Side-chain swaps in a nanobody against a Paenibacillus MerR family regulator

The starting design is a nanobody that sits on an arginine-rich face of a MerR family transcriptional regulator from Paenibacillus. All structures and binding effects described here are computed predictions, not experimental findings.

Target: MSEFVTIDKLSTQIGLTSRTLRHWEAQGLFKSHREASSGWRIYDEHAILAIRITALLRKLDISIKDIGIVQFILRNPSLHKKNARSASFYN

Starting design: EVQLVESGGGLVQAGGSLRLSCVASGIDGDLDRMAWYRQPPGNERDWVATIEDETPYYADSVKGRFTVSRDNAKNTLYLQMNSLEPEDTATYYCWDPDRKIWGQGTLVTVSS

Predicted structure:
Amino acid sequence: MSEFVTIDKLSTQIGLTSRTLRHWEAQGLFKSHREASSGWRIYDEHAILAIRITALLRKLDISIKDIGIVQFILRNPSLHKKNARSASFYN
Amino acid sequence: EVQLVESGGGLVQAGGSLRLSCVASGIDGDLDRMAWYRQPPGNERDWVATIEDETPYYADSVKGRFTVSRDNAKNTLYLQMNSLEPEDTATYYCWDPDRKIWGQGTLVTVSS
């Protein structure tokens, strides 16, 4: 099983503040879990990858909105195959 | 400079209550997330409670008995401790993970 990384450790490793990571999560770019032994945010490997991709795209001046669209498409590959028409009754 | 100062500790009988305060001074910016830890005599520091963006989280051993809260106008973090047990005896510390500072601690002794 992959190990989780705390928000504080990840923040130090990537050079971003915890406030930035919390803001990006609030924008829907990835999700965290809560560590039972501390109550702090922890991230699995999928979230860490999404965070690192987000950080790279931000350095390329790609908007948070556009990053969110990319992350959504990557999580929902059937939208790509279904001609991205999405179920008309939802969006 | 940034300082965290705890107060409110003391001697209390089992079943009693105490309210701890942690006053933050010299803070430049917001106190988005804060926590309480405790160090029982002769043991390592253990997590007690966390408050992050108004949402509290608790260690199982204190859930239902302790309440963490924050008064942003006073830059003060509180820990209301009810139904105290001798196992709650410890020095209690507040922690600011964004600024990486601890308070000096306040001793709570619970007698049976």

Residues are numbered sequentially along each chain, not by an antibody scheme. In CDR1, Asp30 forms a salt bridge with the target's Arg19, and Asp32 pairs with both Arg19 and Arg22 of the same helix. In CDR2, Asp53 also pairs with target Arg22, Glu52 bridges the target's strand residues Arg34 and Arg41, and Tyr57 hydrogen-bonds to Arg34. Binder Arg33 pairs with target Asp8 and joins binder Ala35, Tyr37, Thr50 and Pro97 around target Trp40. The framework's Trp47 lies across the target's Ser37, Ser38 and Gly39.

Modeling suggests that, with D32W/W95S, the first design loses affinity relative to the start. Tryptophan cannot replace the salt bridges from binder Asp32 to target Arg19 and Arg22, while serine removes a large CDR3 ring that only grazes target Trp40. No reliable pose emerges, and either swap could be responsible.

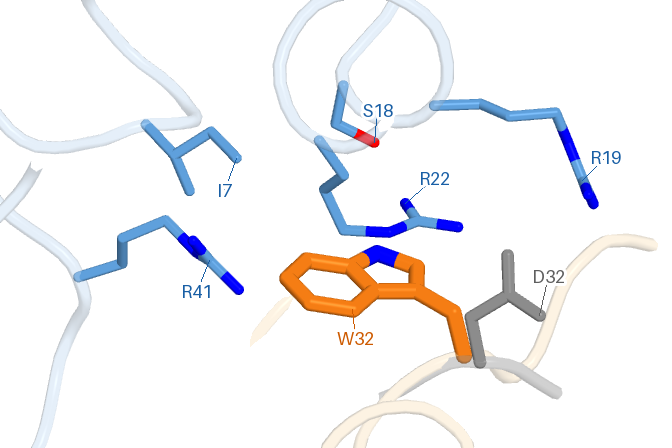
D32W is shown near target Arg19 and Arg22, with the old side chain gray, the new one orange and target residues blue. Each close-up shows one of several predicted models, with close polar atoms joined by dashes; the text counts only contacts that most of the models share.

With K100L placed in the starting design, predicted binding falls. Binder Lys100, in CDR3, has no stable contact with the target, and the variant cannot be placed with confidence, so the contacts do not explain the loss.

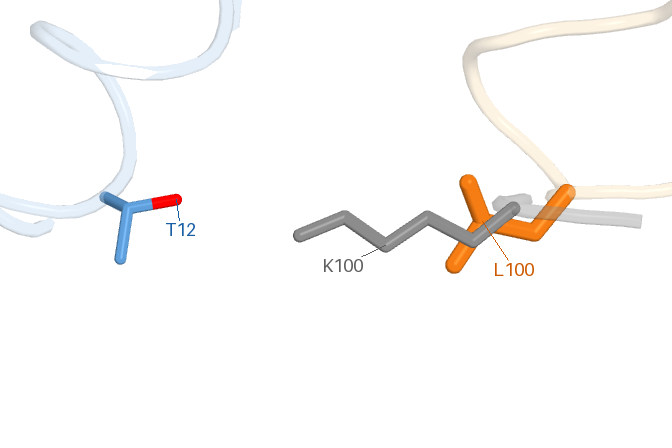
K100L is shown with target Thr12.

D98F, also made on the start, is predicted to impair binding. Binder Asp98 lies near the like-charged target Asp8 but hydrogen-bonds to target Ser18. Phenylalanine has neither the charge nor a hydrogen-bonding side chain. Its placement is uncertain, but a bulky ring may suit this polar spot poorly.

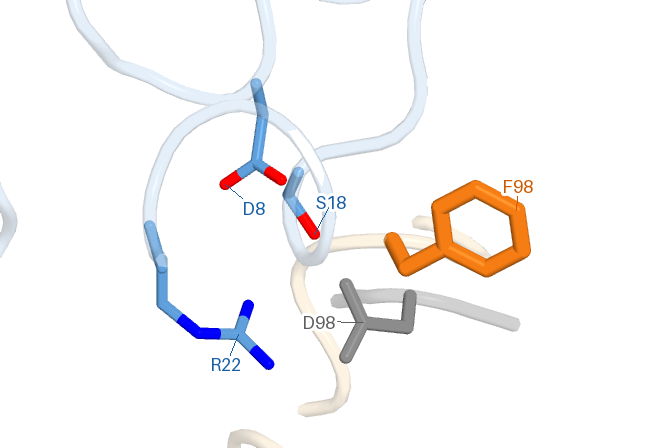
D98F is shown beside target Asp8, Ser18 and Arg22.

Modeling suggests that, upon D32E/T55E, the binder gains affinity over the start. The longer Glu32 keeps the salt bridges to target Arg19 and Arg22, and binder Glu55 just reaches target Arg34, where threonine had no lasting contact. Binder Arg33 now rests against target Arg22, although binder Asp30 loses its salt bridge and Tyr37 its hydrogen bond to target Trp40. Extra reach and negative charge plausibly suit this basic surface, but neither swap can be credited alone. Both are carried forward in the best design so far.

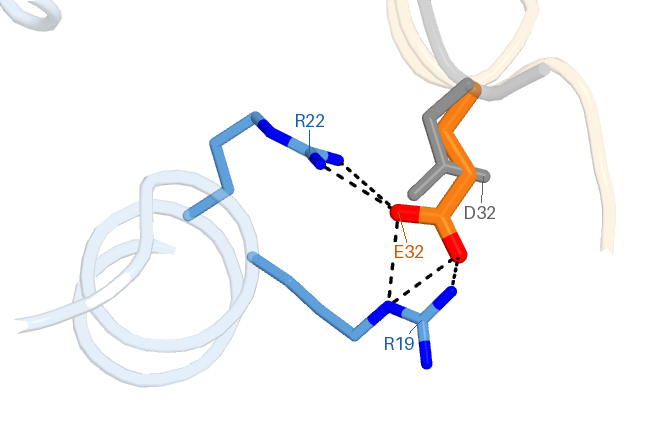
D32E is shown with target Arg19 and Arg22.

With E52W/D98Q added to that design, predicted binding falls steeply. Binder Glu52 pairs with target Arg34 and Arg41, and tryptophan brings a large, neutral ring to that charged site. Glutamine at binder position 98 should ease repulsion from target Asp8, but any such benefit is outweighed, and the variant has no dependable pose.

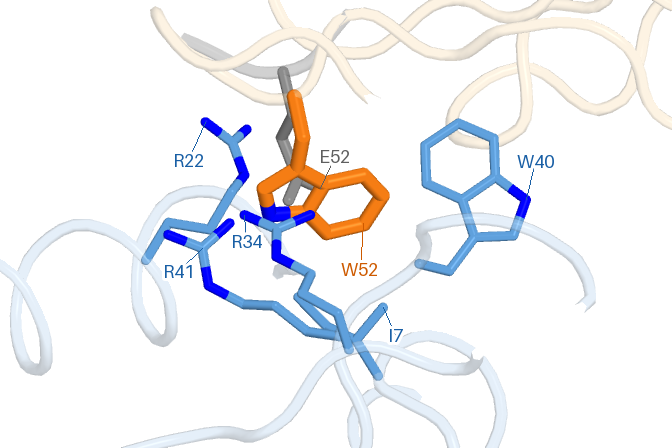
E52W, laid onto the earlier design's pose, is shown among target Arg22, Arg34, Trp40 and Arg41.

D53L/E55N is expected to impair binding severely relative to the best design so far. Binder Asp53 forms a salt bridge with target Arg22, and Glu55 brushes target Arg34. The new contacts are unresolved, but neutralizing both acids probably weakens the attraction of CDR2 to these arginines.

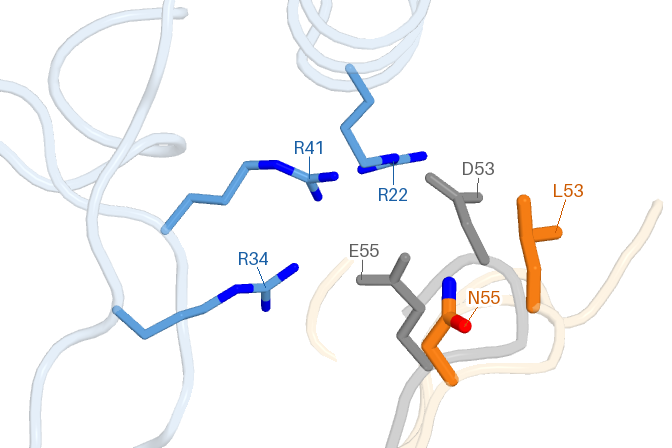
D53L/E55N is shown with target Arg22, Arg34 and Arg41.

Modeling suggests that R33Y/A35S costs the binder much of its affinity. Tyrosine cannot reproduce the salt bridge between binder Arg33 and target Asp8, and serine puts a polar hydroxyl where binder Ala35 meets the ring of target Trp40. Either could matter, and no trustworthy pose is available to distinguish them.

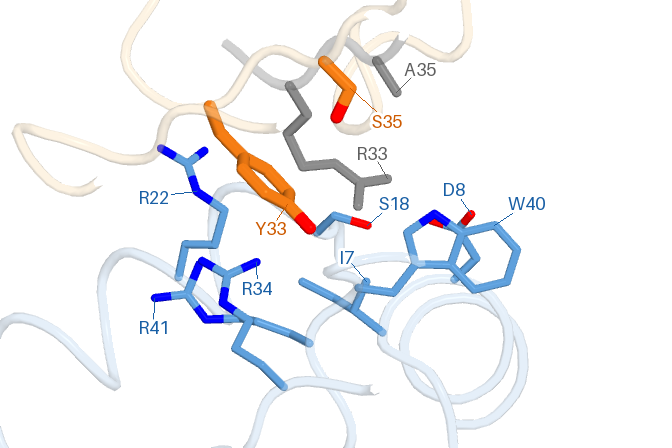
R33Y/A35S is shown near target Asp8, Ser18, Arg22 and Trp40.

With M34N/D53T in place, computed binding drops sharply. Threonine lacks the charge that pairs binder Asp53 with target Arg22. Binder Met34 hardly meets target Trp40, but this position usually faces a nanobody's core, so asparagine may also disturb the fold. How the variant sits remains unclear.

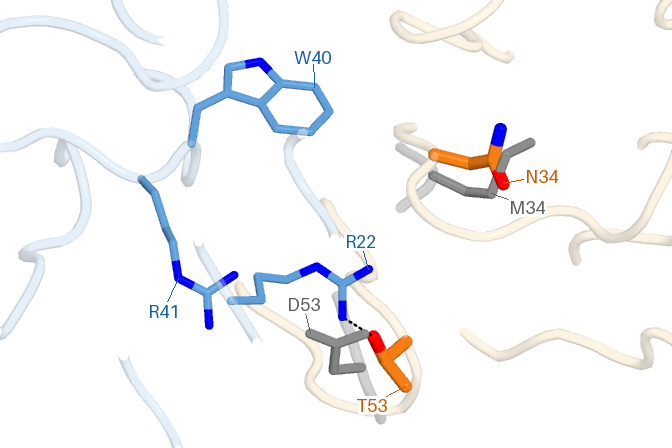
M34N/D53T is shown with target Arg22, Trp40 and Arg41.

R33G/D53E greatly impairs predicted binding. Glycine removes the whole side chain through which binder Arg33 engages target Asp8, Ser18, Arg22 and Trp40. Glutamate preserves the charge at binder position 53 but carries it farther out. The missing arginine seems the larger disturbance, though the swaps are not separated and the pose is uncertain.

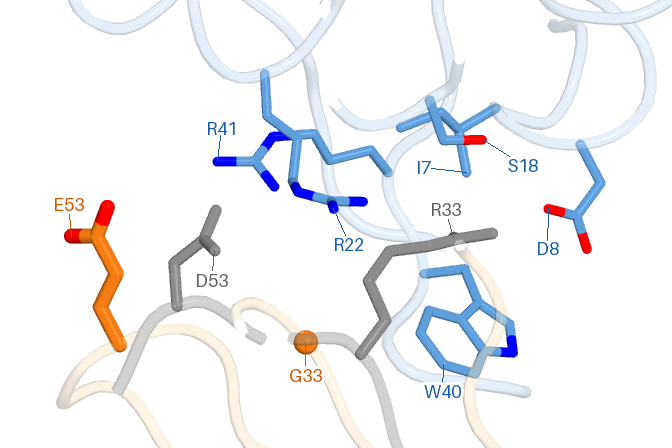
R33G/D53E is shown among target Asp8, Ser18, Arg22 and Trp40.

Modeling indicates that, upon T50Y/E52D, the binder loses a great deal of affinity. Binder Thr50 hydrogen-bonds to the backbone of target Ser38 and fits against Gly39 and Trp40, where tyrosine may be too large. Aspartate shortens the binder's reach toward target Arg34 and Arg41. Without a settled pose, both explanations remain tentative.

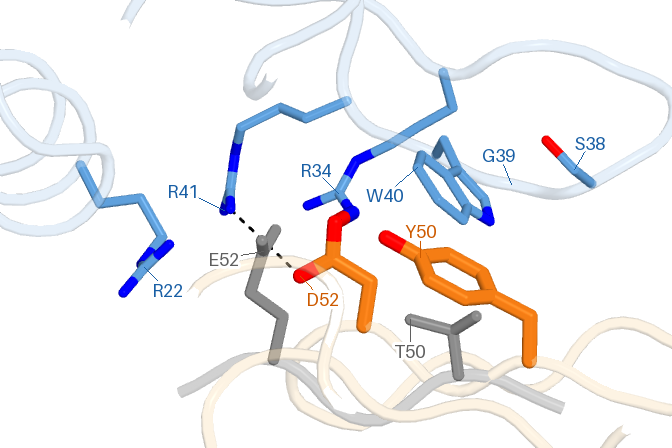
T50Y/E52D is shown with target Arg34, Ser38, Gly39, Trp40 and Arg41.

With E52R/Y57K in place, predicted binding falls far below that of the best design so far. Binder Glu52 and Tyr57 both engage target Arg34, by a salt bridge and a hydrogen bond respectively. Making both positive probably turns attraction into repulsion, and no convincing arrangement is found.

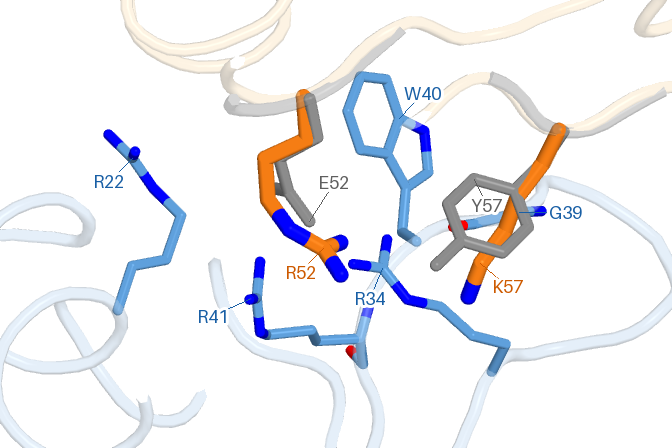
E52R/Y57K, laid onto the earlier design's pose, is shown near target Arg22, Arg34 and Arg41.

D53N/Y57R is predicted to weaken binding greatly. Asparagine keeps roughly the shape of binder Asp53 but not its charge pairing with target Arg22, while arginine at binder position 57 would face the like-charged target Arg34. The variant's placement is unreliable, but a poorer charge match is a reasonable inference.

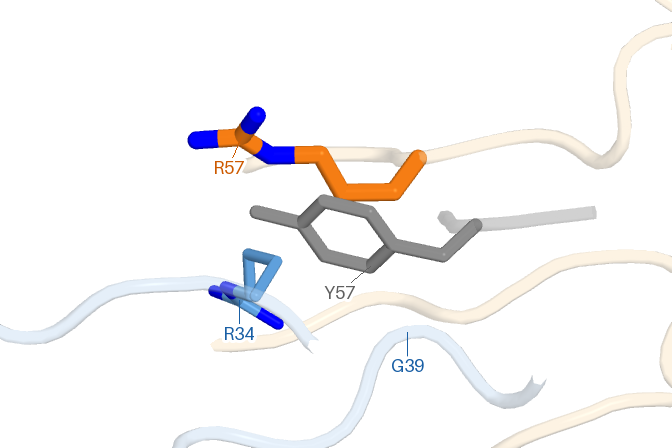
Y57R is shown beside target Arg34 and Gly39.

Modeling suggests that, upon P97Q, the binder gains affinity. Binder Pro97, in CDR3, rests on target Trp40. Glutamine keeps that contact and also reaches target Asp8, lying against it and forming a hydrogen bond. An amide can donate to a carboxylate without adding charge, which apparently outweighs the hydrogen bonds lost from binder Arg33 to target Ser18 and from binder Tyr57 to target Arg34. The best design so far now carries D32E/T55E/P97Q.

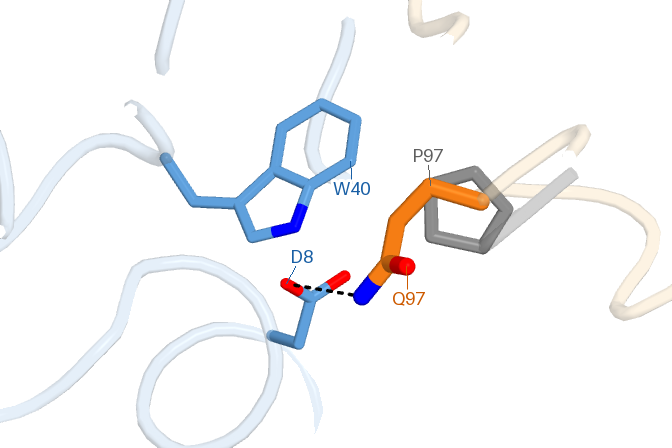
P97Q is shown with target Asp8 and Trp40.

With E52D alone added to this design, predicted binding falls steeply. Aspartate still forms salt bridges with target Arg34 and Arg41, but it leans on Arg34 instead of fitting against Arg22, Trp40 and Arg41 as glutamate does. Binder Arg33 also loses its packing with target Ser18 and Arg22, and binder Gln97 with target Asp8, although binder Lys100 gains a salt bridge to Asp8. Since the charge is unchanged, glutamate's length appears to matter here.

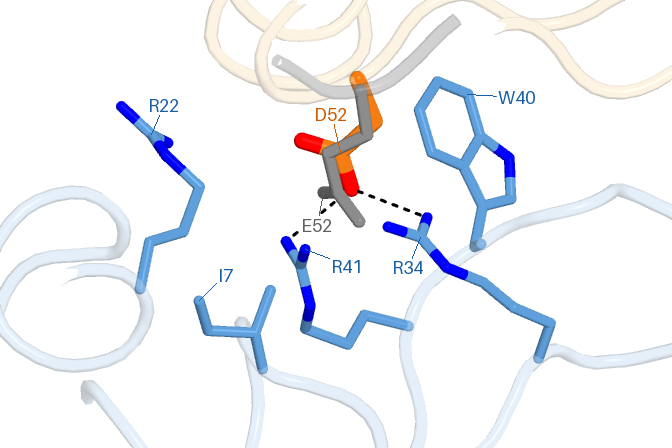
E52D is shown among target Arg22, Arg34, Trp40 and Arg41.

D53Q on its own severely impairs computed binding. Glutamine still lies against target Arg22, but a hydrogen bond replaces the salt bridge. Binder Arg33 slips off target Ser18, and a new pairing of binder Lys100 with target Asp8 does not compensate. Binder position 53 therefore seems to need its negative charge, consistent with the earlier designs that put leucine, threonine or asparagine there.

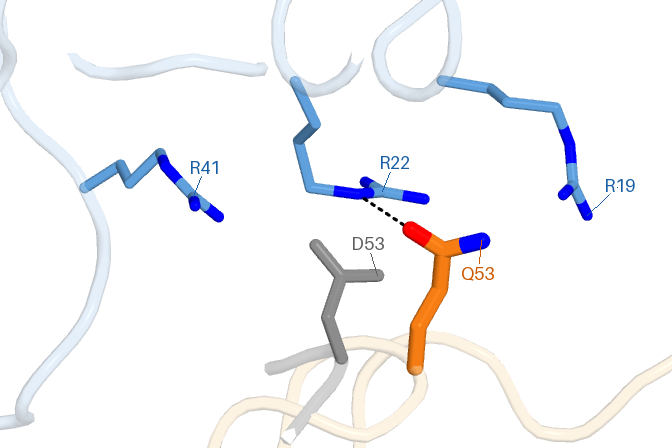
D53Q is shown with target Arg19, Arg22 and Arg41.

Modeling points to a large loss of affinity upon R33K/Q97I. Binder Arg33 and Gln97 both contact target Asp8 and Trp40. Lysine retains the charge but lacks arginine's flat guanidinium group, and the isoleucine side chain cannot hydrogen-bond. The pair may loosen the hold on both target residues, though no firm pose confirms this.

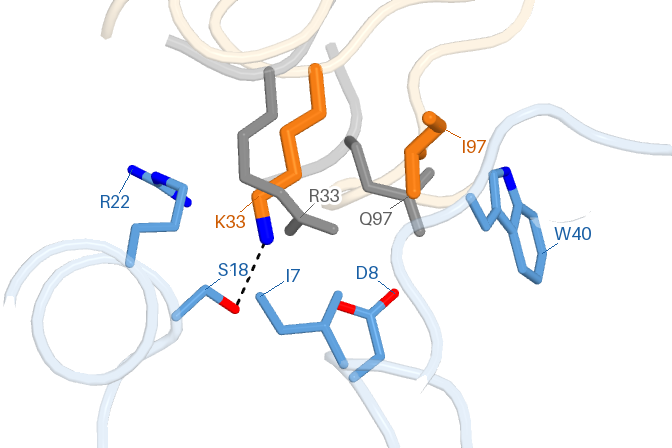
R33K/Q97I is shown near target Asp8, Ser18, Arg22 and Trp40.

With P56T/Y57V in place, predicted binding rises above that of the best design so far. Binder Val57 lies against target Arg34 and Gly39 as tyrosine did, and binder position 56 has no persistent target contact before or after. Binder Arg33 loses its packing against target Ser18. These contacts do not explain the gain, although replacing proline might let CDR2 settle differently. Both swaps are kept.

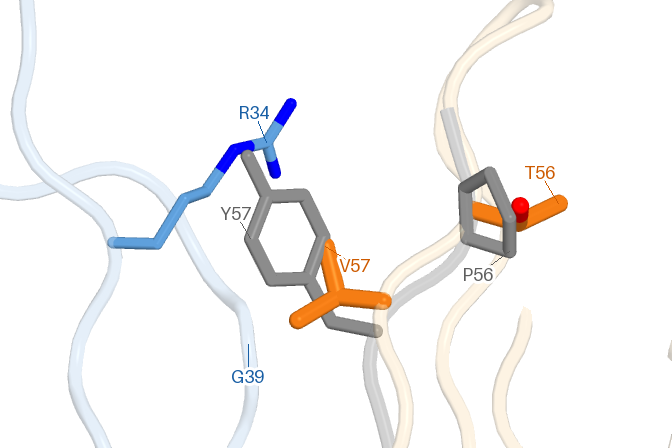
P56T/Y57V is shown with target Arg34 and Gly39.

The best design overall carries D32E/T55E/P56T/Y57V/P97Q. It is predicted to bind far better than the start, with a confidently modeled interface in which binder Glu55 now forms a salt bridge with target Arg34.

Final design: EVQLVESGGGLVQAGGSLRLSCVASGIDGDLERMAWYRQPPGNERDWVATIEDEETVYADSVKGRFTVSRDNAKNTLYLQMNSLEPEDTATYYCWDQDRKIWGQGTLVTVSS

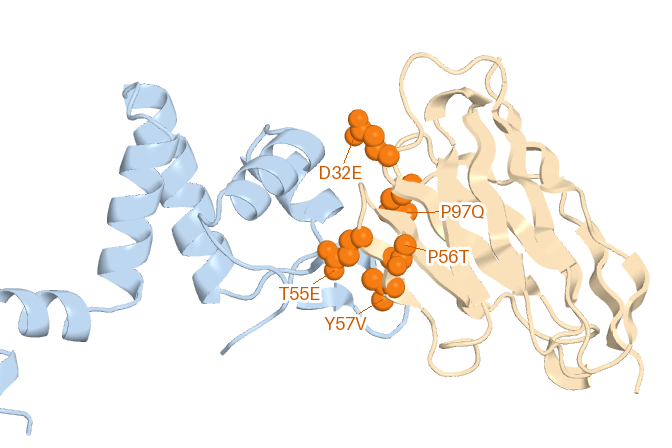
The whole final complex is shown with the target pale blue, the binder pale orange and the side chains that differ from the start as orange spheres.

Against this target, the predictions favor a binder that meets the exposed arginines with acids of suitable length. The clearest cases are glutamate at binder position 52, which bridges target Arg34 and Arg41 while fitting against Arg22 and Trp40, and aspartate at 53, which pairs with target Arg22. Glutamates at binder positions 32 and 55, favored as a pair, extend this charge match from target Arg19 to Arg34. Around target Asp8 and Trp40, the predictions favor glutamine at binder position 97 and keeping arginine at 33, although that arginine is only ever replaced alongside another swap. The binder's small Ala35 and Thr50 sit against target Trp40, and its Trp47, never varied, covers the adjoining loop. Valine suffices at binder position 57 when accompanied by Thr56.

The predictions argue most directly against shortening binder Glu52 or neutralizing Asp53, and also against phenylalanine at 98 or leucine at 100. With less certainty, because the swaps come in pairs, they disfavor large aromatic rings at binder positions 32, 33, 50 and 52, and positive charges at 52 or 57, where they would face the target's arginines.